Client: The target is a bacterial DUF1653 domain-containing protein: MNKERYFRHFKGGLYKMITVAKDSETLERMVVYQALYGEKGFWVRPEKMFFETVVRDGIEIPRFKEIMEEEISIL

The starting antibody Fv is: VH: QVQLQQSGPRLVRPSQTLSLTCAISGDSITNGSPAWSWIRQSPSRGLEWLGYTYYRSRWYNDYAVSVKSRITVNPDTSRNQFTLQLNSVTPEDTALYYCARMKQDHAFVIVDYWGQGTLVTVSS VL: QSALTQPASVSGSPGQSITISCTGTSSSNIDHNDVTWYQQHPDKAPKVLLYYVSSRASGVSSRFSGSKSGNTASLTISGLQAEDQADYHCSSYDTNLGYVFGGGTKLTVL

Folding the sequences together gives this model.
């Protein structure tokens, strides 16, 4: 049974990771994910970028912070 | 139709705390999609985002680096309102203050509803 | 000083086209395509014109268009009309600073 993975983007939005796919032309690994707010649209971006850190007020934070399963049950 | 109605004093003395309230109609402050923001405008600084609060399973805040040490934005779910508190004000905090609803997406951010604006003067 | 640089003023004649630039500074960058443009008439709150560089908000004329090259975004207004006379603001989300605006541009239609 695959465990669902949820993330909070540094701008505050909540997302569910759907899968990791390959770009058919570049072979780059791409994360496919779904917004858990608004129109609940699907998005794709490079895996390296999805898991990178950004700097906020001089402190490194993840671009997408993985959140606990307990947080998703409230949604 | 979403409407944001502001209230609060227009004159505040230096070193005091500026407090403003924004009442929401046509939406709920616990709406898990937008952020509830304060933005100010002055001739010298233009538009300046101060901070927001938002509900994503729990309450979160984010504040502009320039005011982070002095600002608090709080939700009031029982009144469907949110507040700005800006401590230790100086004349440089004189501005037209807006509350705003901020439609957030990781790809872009839009301010889609604005309050009527409150011109706050900080003067002795 | 603003996190995003815009010209202080731009002018044009009815029927002409004008372009307003919005450039990140050495301490502030436009995050990917997160660029929003607002129009503000006197004594009114800003209203959204464009988001995501070039997407028009509902009800916005096709005379308003946007583009981005590197760390500079541009708003173009074609077929200038008298009612286009207003202030124009760009905004972006800077990962280090948060939500940031440009200094604003006053457009005068002569």
């Amino acid at each position: 049974m695959n465990k669902e993975r949820y993330f909070r983007h540094f701008k505050g939005g909540l997302y569910k990771m759907i899968t990791v796919a390959k770009d058919s032309e570049t072979l780059e690994r791409m994360v496919v994910y779904q917004a858990l707010y608004g129109e609940k649209g699907f998005w794709v971006r490079p895996e390296k970028m999805f898991f990178e850190t950004v700097v906020r007020d001089g402190i490194e934070i993840p671009r997408f912070k993985e959140i606990m399963e307990e947080e998703i049950s409230i949604l | 139709q979403v409407q944001l109605q502001q209230s609060g004093p227009r004159l505040v003395r230096p070193s005091q705390t500026l407090s403003l309230t924004c009442a929401i109609s046509g939406d709920s402050i616990t709406n898990g999609s937008p952020a509830w923001s304060w933005i100010r405008q002055s001739p010298s600084r233009g538009l300046e985002w101060l901070g927001y609060t938002y509900y994503r399973s729990r309450w979160y805040n984010d504040y502009a680096v320039s005011v982070k040490s002095r600002i608090t934005v709080n939700p009031d779910t029982s009144r469907n309102q949110f507040t700005l508190q800006l401590n230790s004000v100086t004349p440089e905090d004189t501005a037209l203050y807006y509350c705003a609803r901020m439609k957030q997406d990781h790809a872009f951010v839009i301010v889609d509803y604005w309050g009527q604006g409150t011109l706050v003067t900080v003067s002795s | 000083q603003s996190a995003l640089t815009q010209p202080a003023s731009v002018s044009g004649s009815p029927g002409q086209s004008i372009t307003i630039s919005c450039t990140g500074t050495s301490s502030s960058n436009i995050d990917h395509n997160d660029v929003t443009w607002y129009q503000q008439h006197p004594d009114k709150a800003p209203k959204v014109l464009l988001y995501y560089v070039s997407s028009r908000a509902s009800g916005v004329s096709s005379r308003f268009s946007g583009s981005k090259s590197g760390n500079t975004a541009s708003l173009t207004i074609s077929g200038l009309q008298a009612e286009d006379q207003a202030d124009y603001h760009c905004s972006s989300y800077d990962t280090n600073l948060g939500y940031v605006f440009g200094g604003g541009t006053k457009l005068t239609v002569l």

Consultant: None of these binders has been made or tested; all structures and binding effects are predictions.

Client: The first mutant, numbered sequentially along each chain, is VH S57K/D105V with VL N96H. The start has no reliable pose to show contacts. Describe the binding consequence.

Consultant: Decline, by prediction. The mutant has no reliable pose either, so contacts cannot explain it. The start remains the baseline.

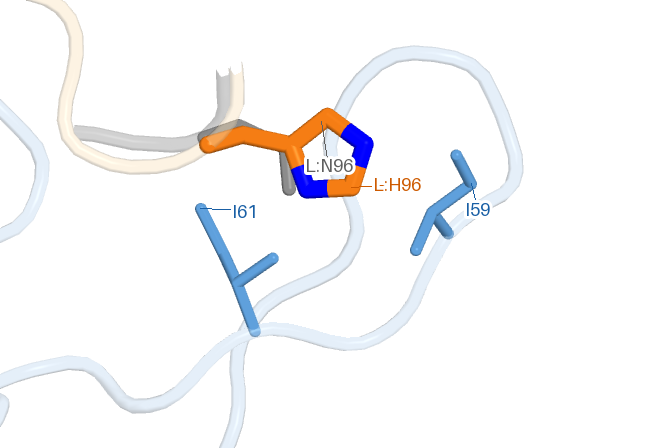
VL N96H near target Ile59 and Ile61, with the old binder overlaid on the new pose (old side chain gray, new orange, target blue). Dashes in these pictures mark polar contacts in a single prediction; the description keeps to bonds found in a majority of the models.

Client: Again without old contacts to go on, does VH R56Q/Q104L/D105L bind less well than the baseline?

Consultant: No, it is predicted to bind far better, and becomes the baseline. VH Gln56 rests against target Gly13, Leu14 and Tyr37 and hydrogen-bonds to the Leu14 backbone. VH Leu104 meets target Gly12 and bonds through its backbone to Tyr37, which VH Leu105 grazes. Neutral side chains may suit this uncharged patch, though no single mutation can take the credit.

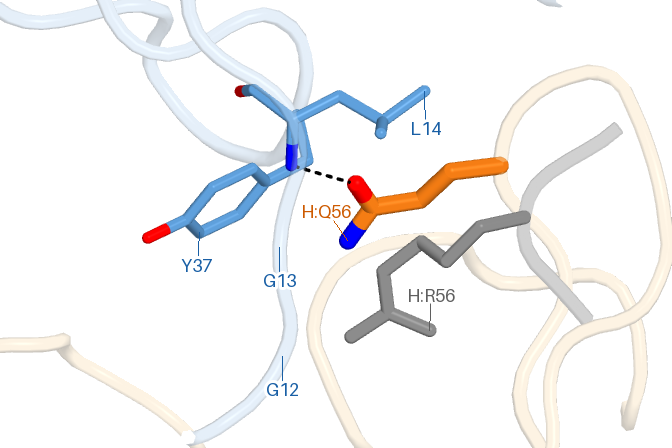
VH R56Q beside target Gly12, Gly13, Leu14 and Tyr37.

Client: VH Q56L with VL N96W replaces that glutamine and an asparagine bonded to the target's Val55 to Gly58 stretch. Is binding more or less avid?

Consultant: Far less avid, the modelling suggests. Both replacements keep contact but lose side-chain hydrogen bonds to the target backbone, which hydrophobic packing probably cannot make up for.

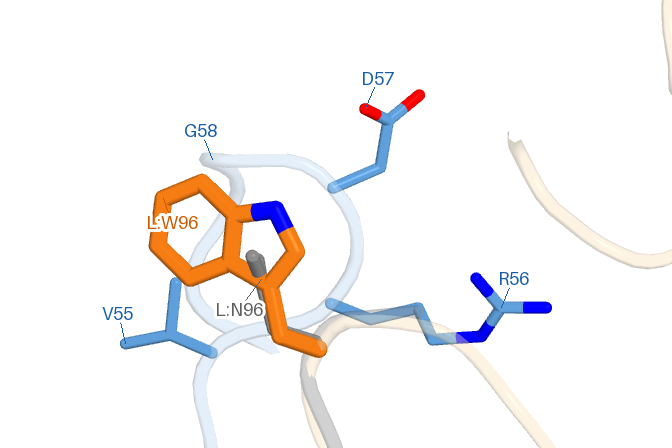
VL N96W beside target Val55 to Gly58.

Client: VH Tyr52 bonds to the target's Lys11 backbone; VL Asp31 touches target Phe10 and forms salt bridges with Lys11 and Arg63. Does binding get worse or better with VH Y52L and VL D31N?

Consultant: Worse is the expectation. Neither replacement holds a steady contact, suggesting that the hydroxyl, the negative charge or both help secure target Lys11.

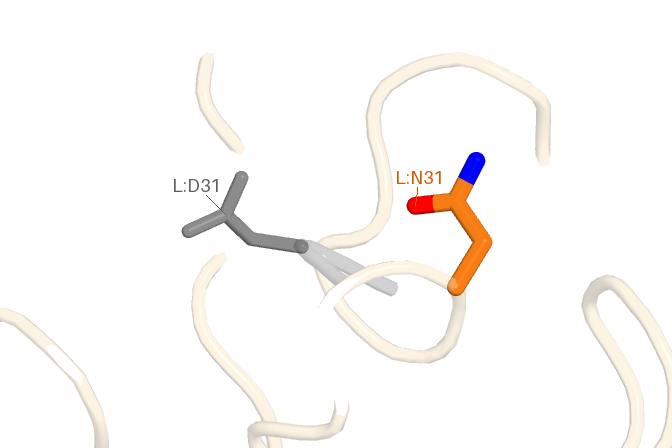
VL D31N, with the old binder overlaid on the new pose and no target residue near enough to draw.

Client: VH Gly32 grazes target Tyr37, and VH Asn61 has no lasting contact. Would you keep VH G32I/N61Q or drop it?

Consultant: Drop it; predicted binding suffers badly. VH Ile32 packs against target Tyr37, but contacts with target Gly13 and Glu71 are lost elsewhere. The added bulk may shift the neighbouring CDR-H2 loop.

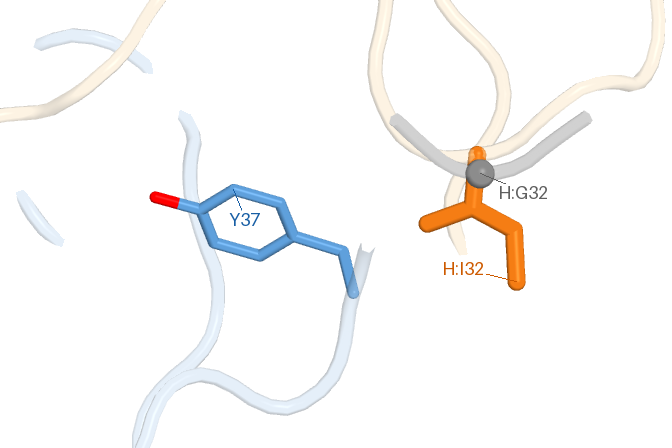
VH G32I beside target Tyr37.

Client: VH Leu104 contacts target Gly12 and Tyr37, and VL Asp34 pairs with target Lys11. Predict the effect of VH L104K with VL D34S on complex formation.

Consultant: It is predicted to be strongly disfavoured, and no dependable pose emerges. Removing an acid while adding a positive charge near target Lys11 plausibly makes that lysine harder to accommodate.

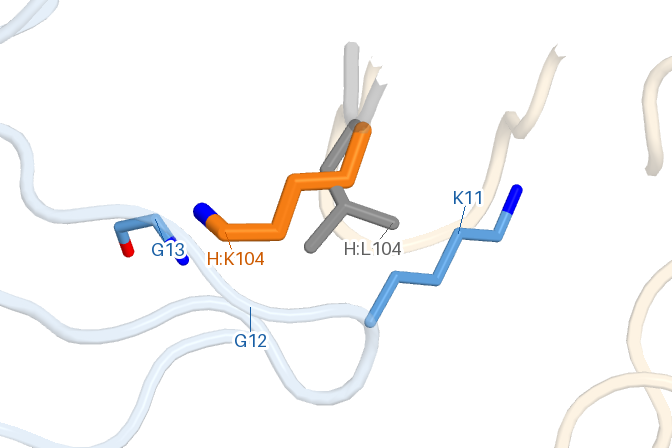
VH L104K overlaid on the baseline pose, near target Lys11, Gly12 and Gly13.

Client: VH Tyr60 lies against target Arg8, Leu14 and Glu71, hydrogen-bonding to the last; VH Val109 brushes target Lys11. What does VH Y60M/V109D do to binding?

Consultant: Decline, as modelled. VH Asp109 gains a salt bridge to target Lys11, but VH Met60 retains only target Arg8. Losing the ring and hydroxyl may outweigh the new charge pair.

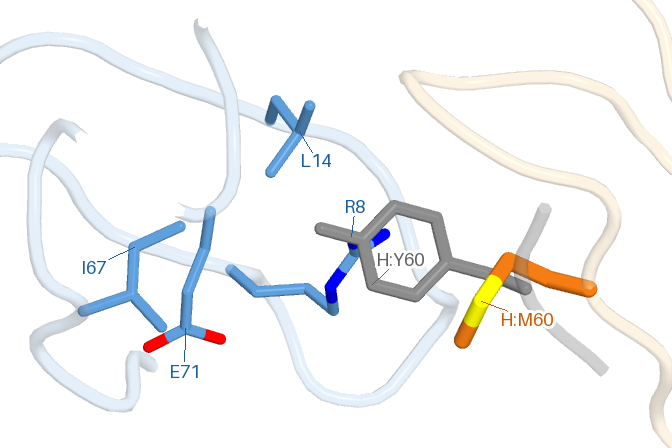
VH Y60M among target Arg8, Leu14, Ile67 and Glu71.

Client: VL His32 leans on target Met49, and VL Gly98 skims target Arg56. Does VL H32W/G98W bind less well than the baseline?

Consultant: Yes, far less well in the prediction. VL Trp98 packs against target Arg56, but VL Trp32 finds no steady partner, and VH loses hydrogen bonds to target Gly38 and Glu71. Two large rings may force the antibody to sit differently.

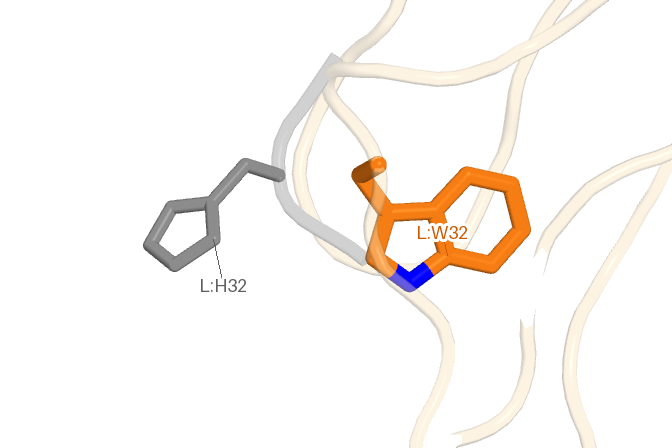
VL H32W, with the old binder overlaid on the new pose and no target residue within drawing range.

Client: VH Tyr54 covers target Gly12 and bonds to the Gly13 backbone, VH Gln56 bonds to target Leu14, and VL Asp34 pairs with target Lys11. After VH Y54N/Q56V with VL D34Q, is binding more or less avid?

Consultant: Much less avid, as computed. VH Asn54 loses contact, while VH Val56 touches target Leu14 and Arg8 without the Leu14 hydrogen bond. VL Gln34 reduces the salt bridge to a hydrogen bond. These losses probably add up.

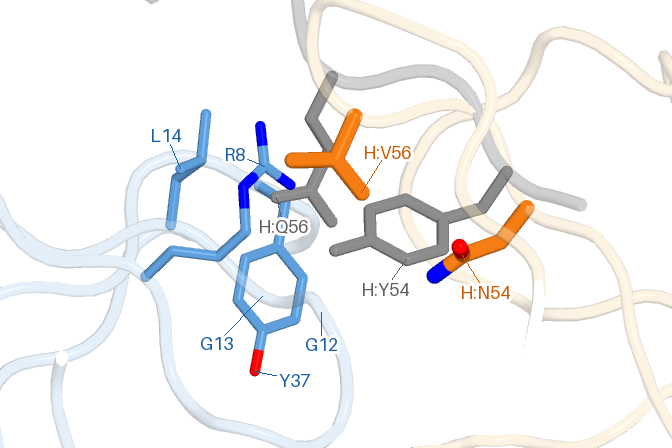
VH Y54N/Q56V near target Arg8, Gly12, Gly13, Leu14 and Tyr37.

Client: VL D34T/Y93P changes that same aspartate and a tyrosine lying against target Phe10 and Lys11. Does binding get worse or better?

Consultant: Much worse, the prediction says, with no trustworthy pose. Threonine lacks the charge and proline the aromatic face; proline may also distort CDR-L3.

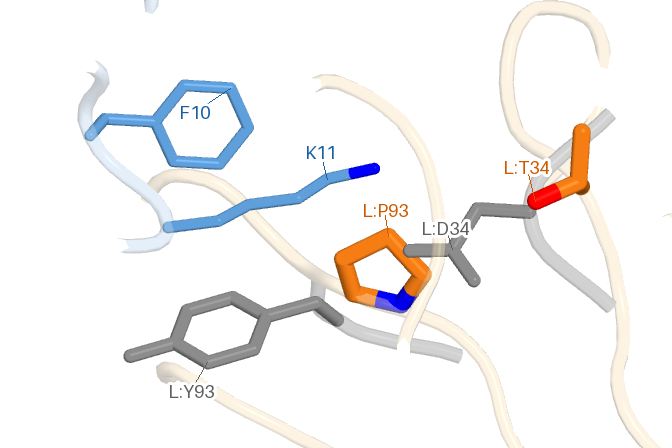
VL D34T/Y93P overlaid on the baseline pose, near target Phe10 and Lys11.

Client: VL D31T/Y93P replaces that tyrosine and the aspartate bridging target Lys11 and Arg63. Keep it or drop it?

Consultant: Drop it; expected binding falls sharply, and the pose is again uncertain. The shared proline could be responsible, but both mutants also remove an acid from beside target Lys11.

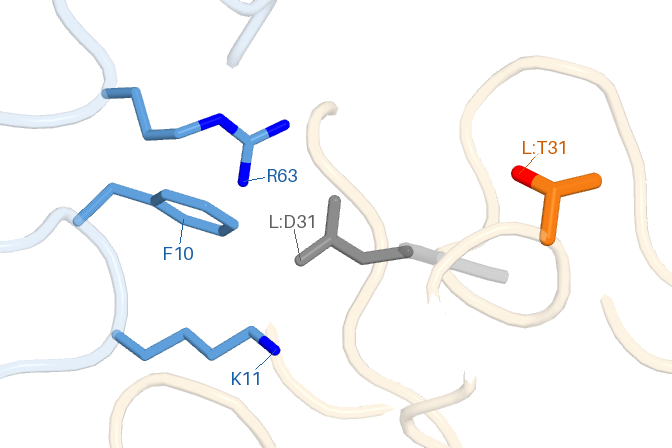
VL D31T overlaid on the baseline pose, near target Phe10, Lys11 and Arg63.

Client: VH Tyr54 bonds to the target's Gly13 backbone; VL Thr95 touches target Phe10 and Val54 and bonds to the Val55 backbone. Predict how VH Y54F with VL T95V affects complex formation.

Consultant: It is predicted to be disfavoured. VH Phe54 keeps only target Gly12, while VL Val95 keeps its packing and adds target Arg56. Each mutation removes a hydroxyl and its bond to the target backbone, a likely cost.

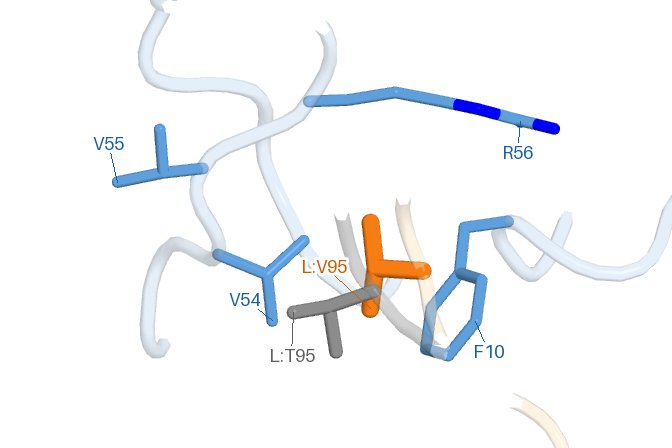
VL T95V among target Phe10, Val54, Val55 and Arg56.

Client: VH His106 nestles among target His9, Tyr15, Tyr33, Trp43 and Phe64, bonding to both tyrosines and Arg45. VL Asp34 holds target Lys11, and VL Asn96 the backbone around target Asp57. Give a verdict on binding after VH H106F with VL D34W/N96Q.

Consultant: Decline, predicted to be steep. No credible pose remains. Phenylalanine cannot make histidine's side-chain hydrogen bonds, though the lost acid or the longer amide could matter as much.

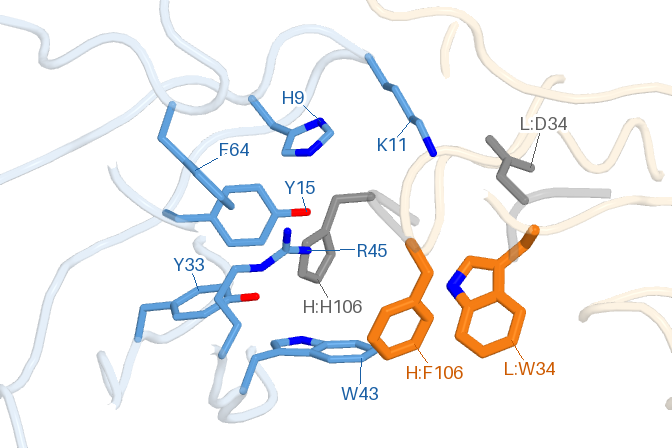
VH H106F and VL D34W overlaid on the baseline pose, near target Lys11, Tyr15, Tyr33, Trp43 and Arg45.

Client: VH Arg58 forms a salt bridge with target Glu71, and VL Tyr93 contacts target Phe10 and Lys11. Does VH R58Y with VL Y93K bind less well than the baseline?

Consultant: Yes, it is expected to bind far less well, and cannot be placed reliably. It probably sacrifices a charge pair while bringing a repelling charge near target Lys11.

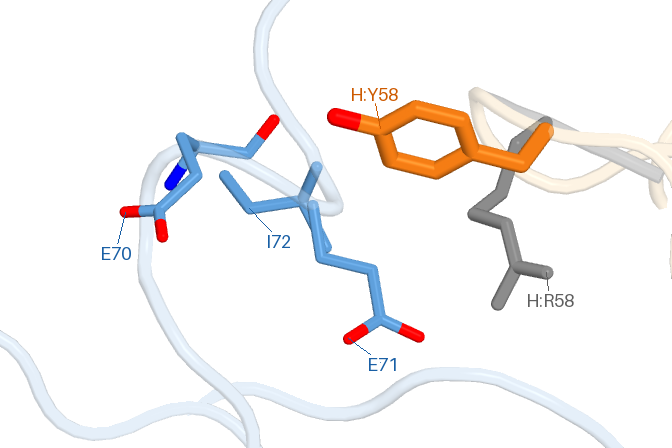
VH R58Y overlaid on the baseline pose, near target Glu70, Glu71 and Ile72.

Client: VH Phe108 brushes target Lys11, VL Asp31 pairs with target Lys11 and Arg63, and VL Asn96 bonds around target Asp57. After VH F108N with VL D31K/N96D, is binding more or less avid?

Consultant: Far less avid by prediction, with no settled pose. Repulsion is a reasonable guess, since VL Lys31 would face two basic target residues and VL Asp96 an acidic one.

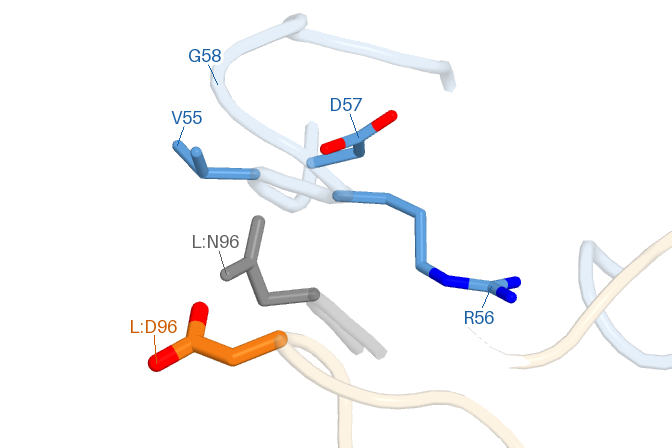
VL N96D beside target Val55 to Gly58.

Client: VH Ser33 bonds to the target's Gly38 backbone, and VH Leu105 grazes target Tyr37. Does binding get worse or better with VH S33A/L105R?

Consultant: Better, according to the prediction, and this becomes the baseline. VH Ala33 only skims target Tyr37 and Gly38, and VH Arg105 lightly touches target Lys11, Tyr37 and Glu39. Hydrogen bonds are actually lost, so the contacts do not explain the gain.

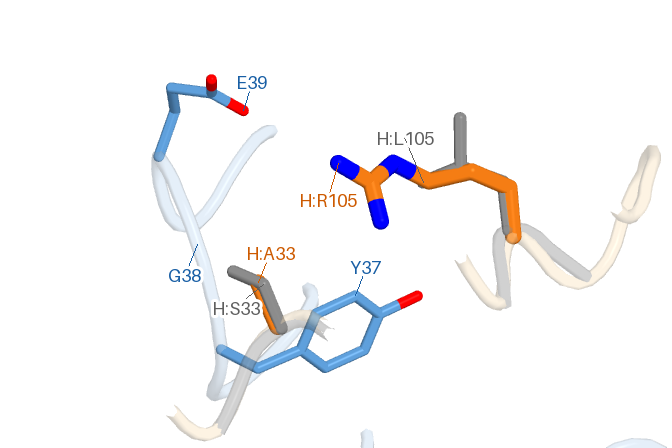
VH S33A/L105R near target Tyr37, Gly38 and Glu39.

Client: VH Arg58 and VH Tyr60 both bond to target Glu71, and VL Thr95 touches target Phe10 and Val54. Would you keep VH R58K/Y60F with VL T95D?

Consultant: Drop it; modelled binding suffers greatly. VH Lys58 hardly reaches target Glu71, VH Phe60 cannot hydrogen-bond to it, and VL Asp95 loses target Val54. Reach and a hydroxyl may matter at the first site, and an acid probably suits the hydrophobic second site poorly.

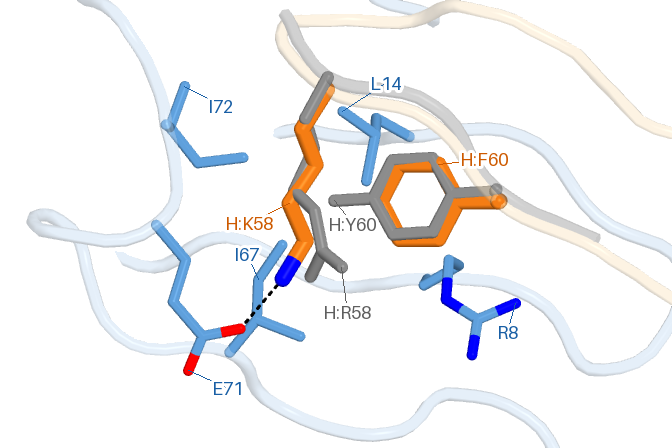
VH R58K/Y60F near target Arg8, Leu14, Glu71 and Ile72.

Client: VH Arg105 makes only those glancing contacts, and VL Tyr93 lies against target Phe10 and Lys11. Predict the effect of VH R105D with VL Y93W on complex formation.

Consultant: It is predicted to be favoured, so both mutations are kept. VL Trp93 meets the same partners with a larger ring. VH Asp105, the starting residue, packs against target Trp43, as does VH Ala107, and VH His106 regains its bond to target Arg45. A better-seated CDR-H3 may contribute, though neither mutation is assessed alone.

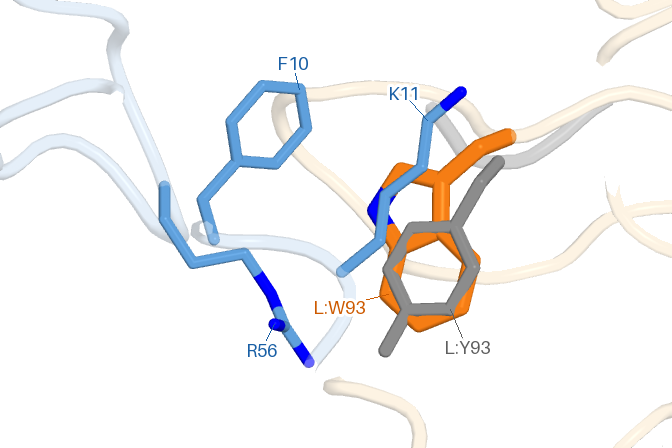
VL Y93W beside target Phe10, Lys11 and Arg56.

Client: Which design ranks best overall?

Consultant: That last mutant, which differs from the start by VH S33A/R56Q/Q104L and VL Y93W. It is predicted to bind far better than the start, with a confidently modelled interface: VH: QVQLQQSGPRLVRPSQTLSLTCAISGDSITNGAPAWSWIRQSPSRGLEWLGYTYYQSRWYNDYAVSVKSRITVNPDTSRNQFTLQLNSVTPEDTALYYCARMKLDHAFVIVDYWGQGTLVTVSS VL: QSALTQPASVSGSPGQSITISCTGTSSSNIDHNDVTWYQQHPDKAPKVLLYYVSSRASGVSSRFSGSKSGNTASLTISGLQAEDQADYHCSSWDTNLGYVFGGGTKLTVL

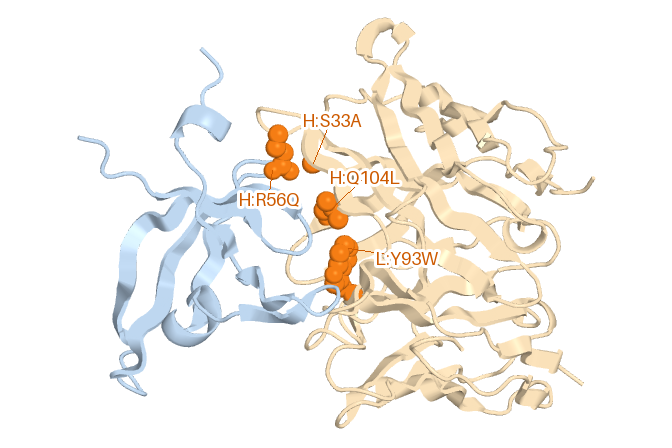
The final complex, target pale blue and binder pale orange, with side chains that differ from the start as orange spheres.

Client: What does this target want from a binder?

Consultant: The predictions favour surrounding target Lys11 with acids at VL 31 and 34, tyrosine at VH 52, and an aromatic ring at VL 93 that also covers target Phe10. Histidine at VH 106 suits the target's aromatic pocket, where it can both pack and hydrogen-bond.

They also favour polar side chains that reach exposed target backbone: VH Tyr54, VH Gln56 and VL Asn96. VH Arg58 and VH Tyr60 engage target Glu71, VL Thr95 fits against target Phe10 and Val54, and the framework's VH Asp62 and VH Lys68 pair with target Arg56 and Asp57, respectively.

Because the mutations come in groups, each preference is an inference. The predictions argue against losing the acids around target Lys11, stripping hydrogen-bonding hydroxyls or amides from CDR-H2 and CDR-L3, placing proline or lysine at VL 93, and putting bulky residues in place of the glycines at VH 32 and VL 98.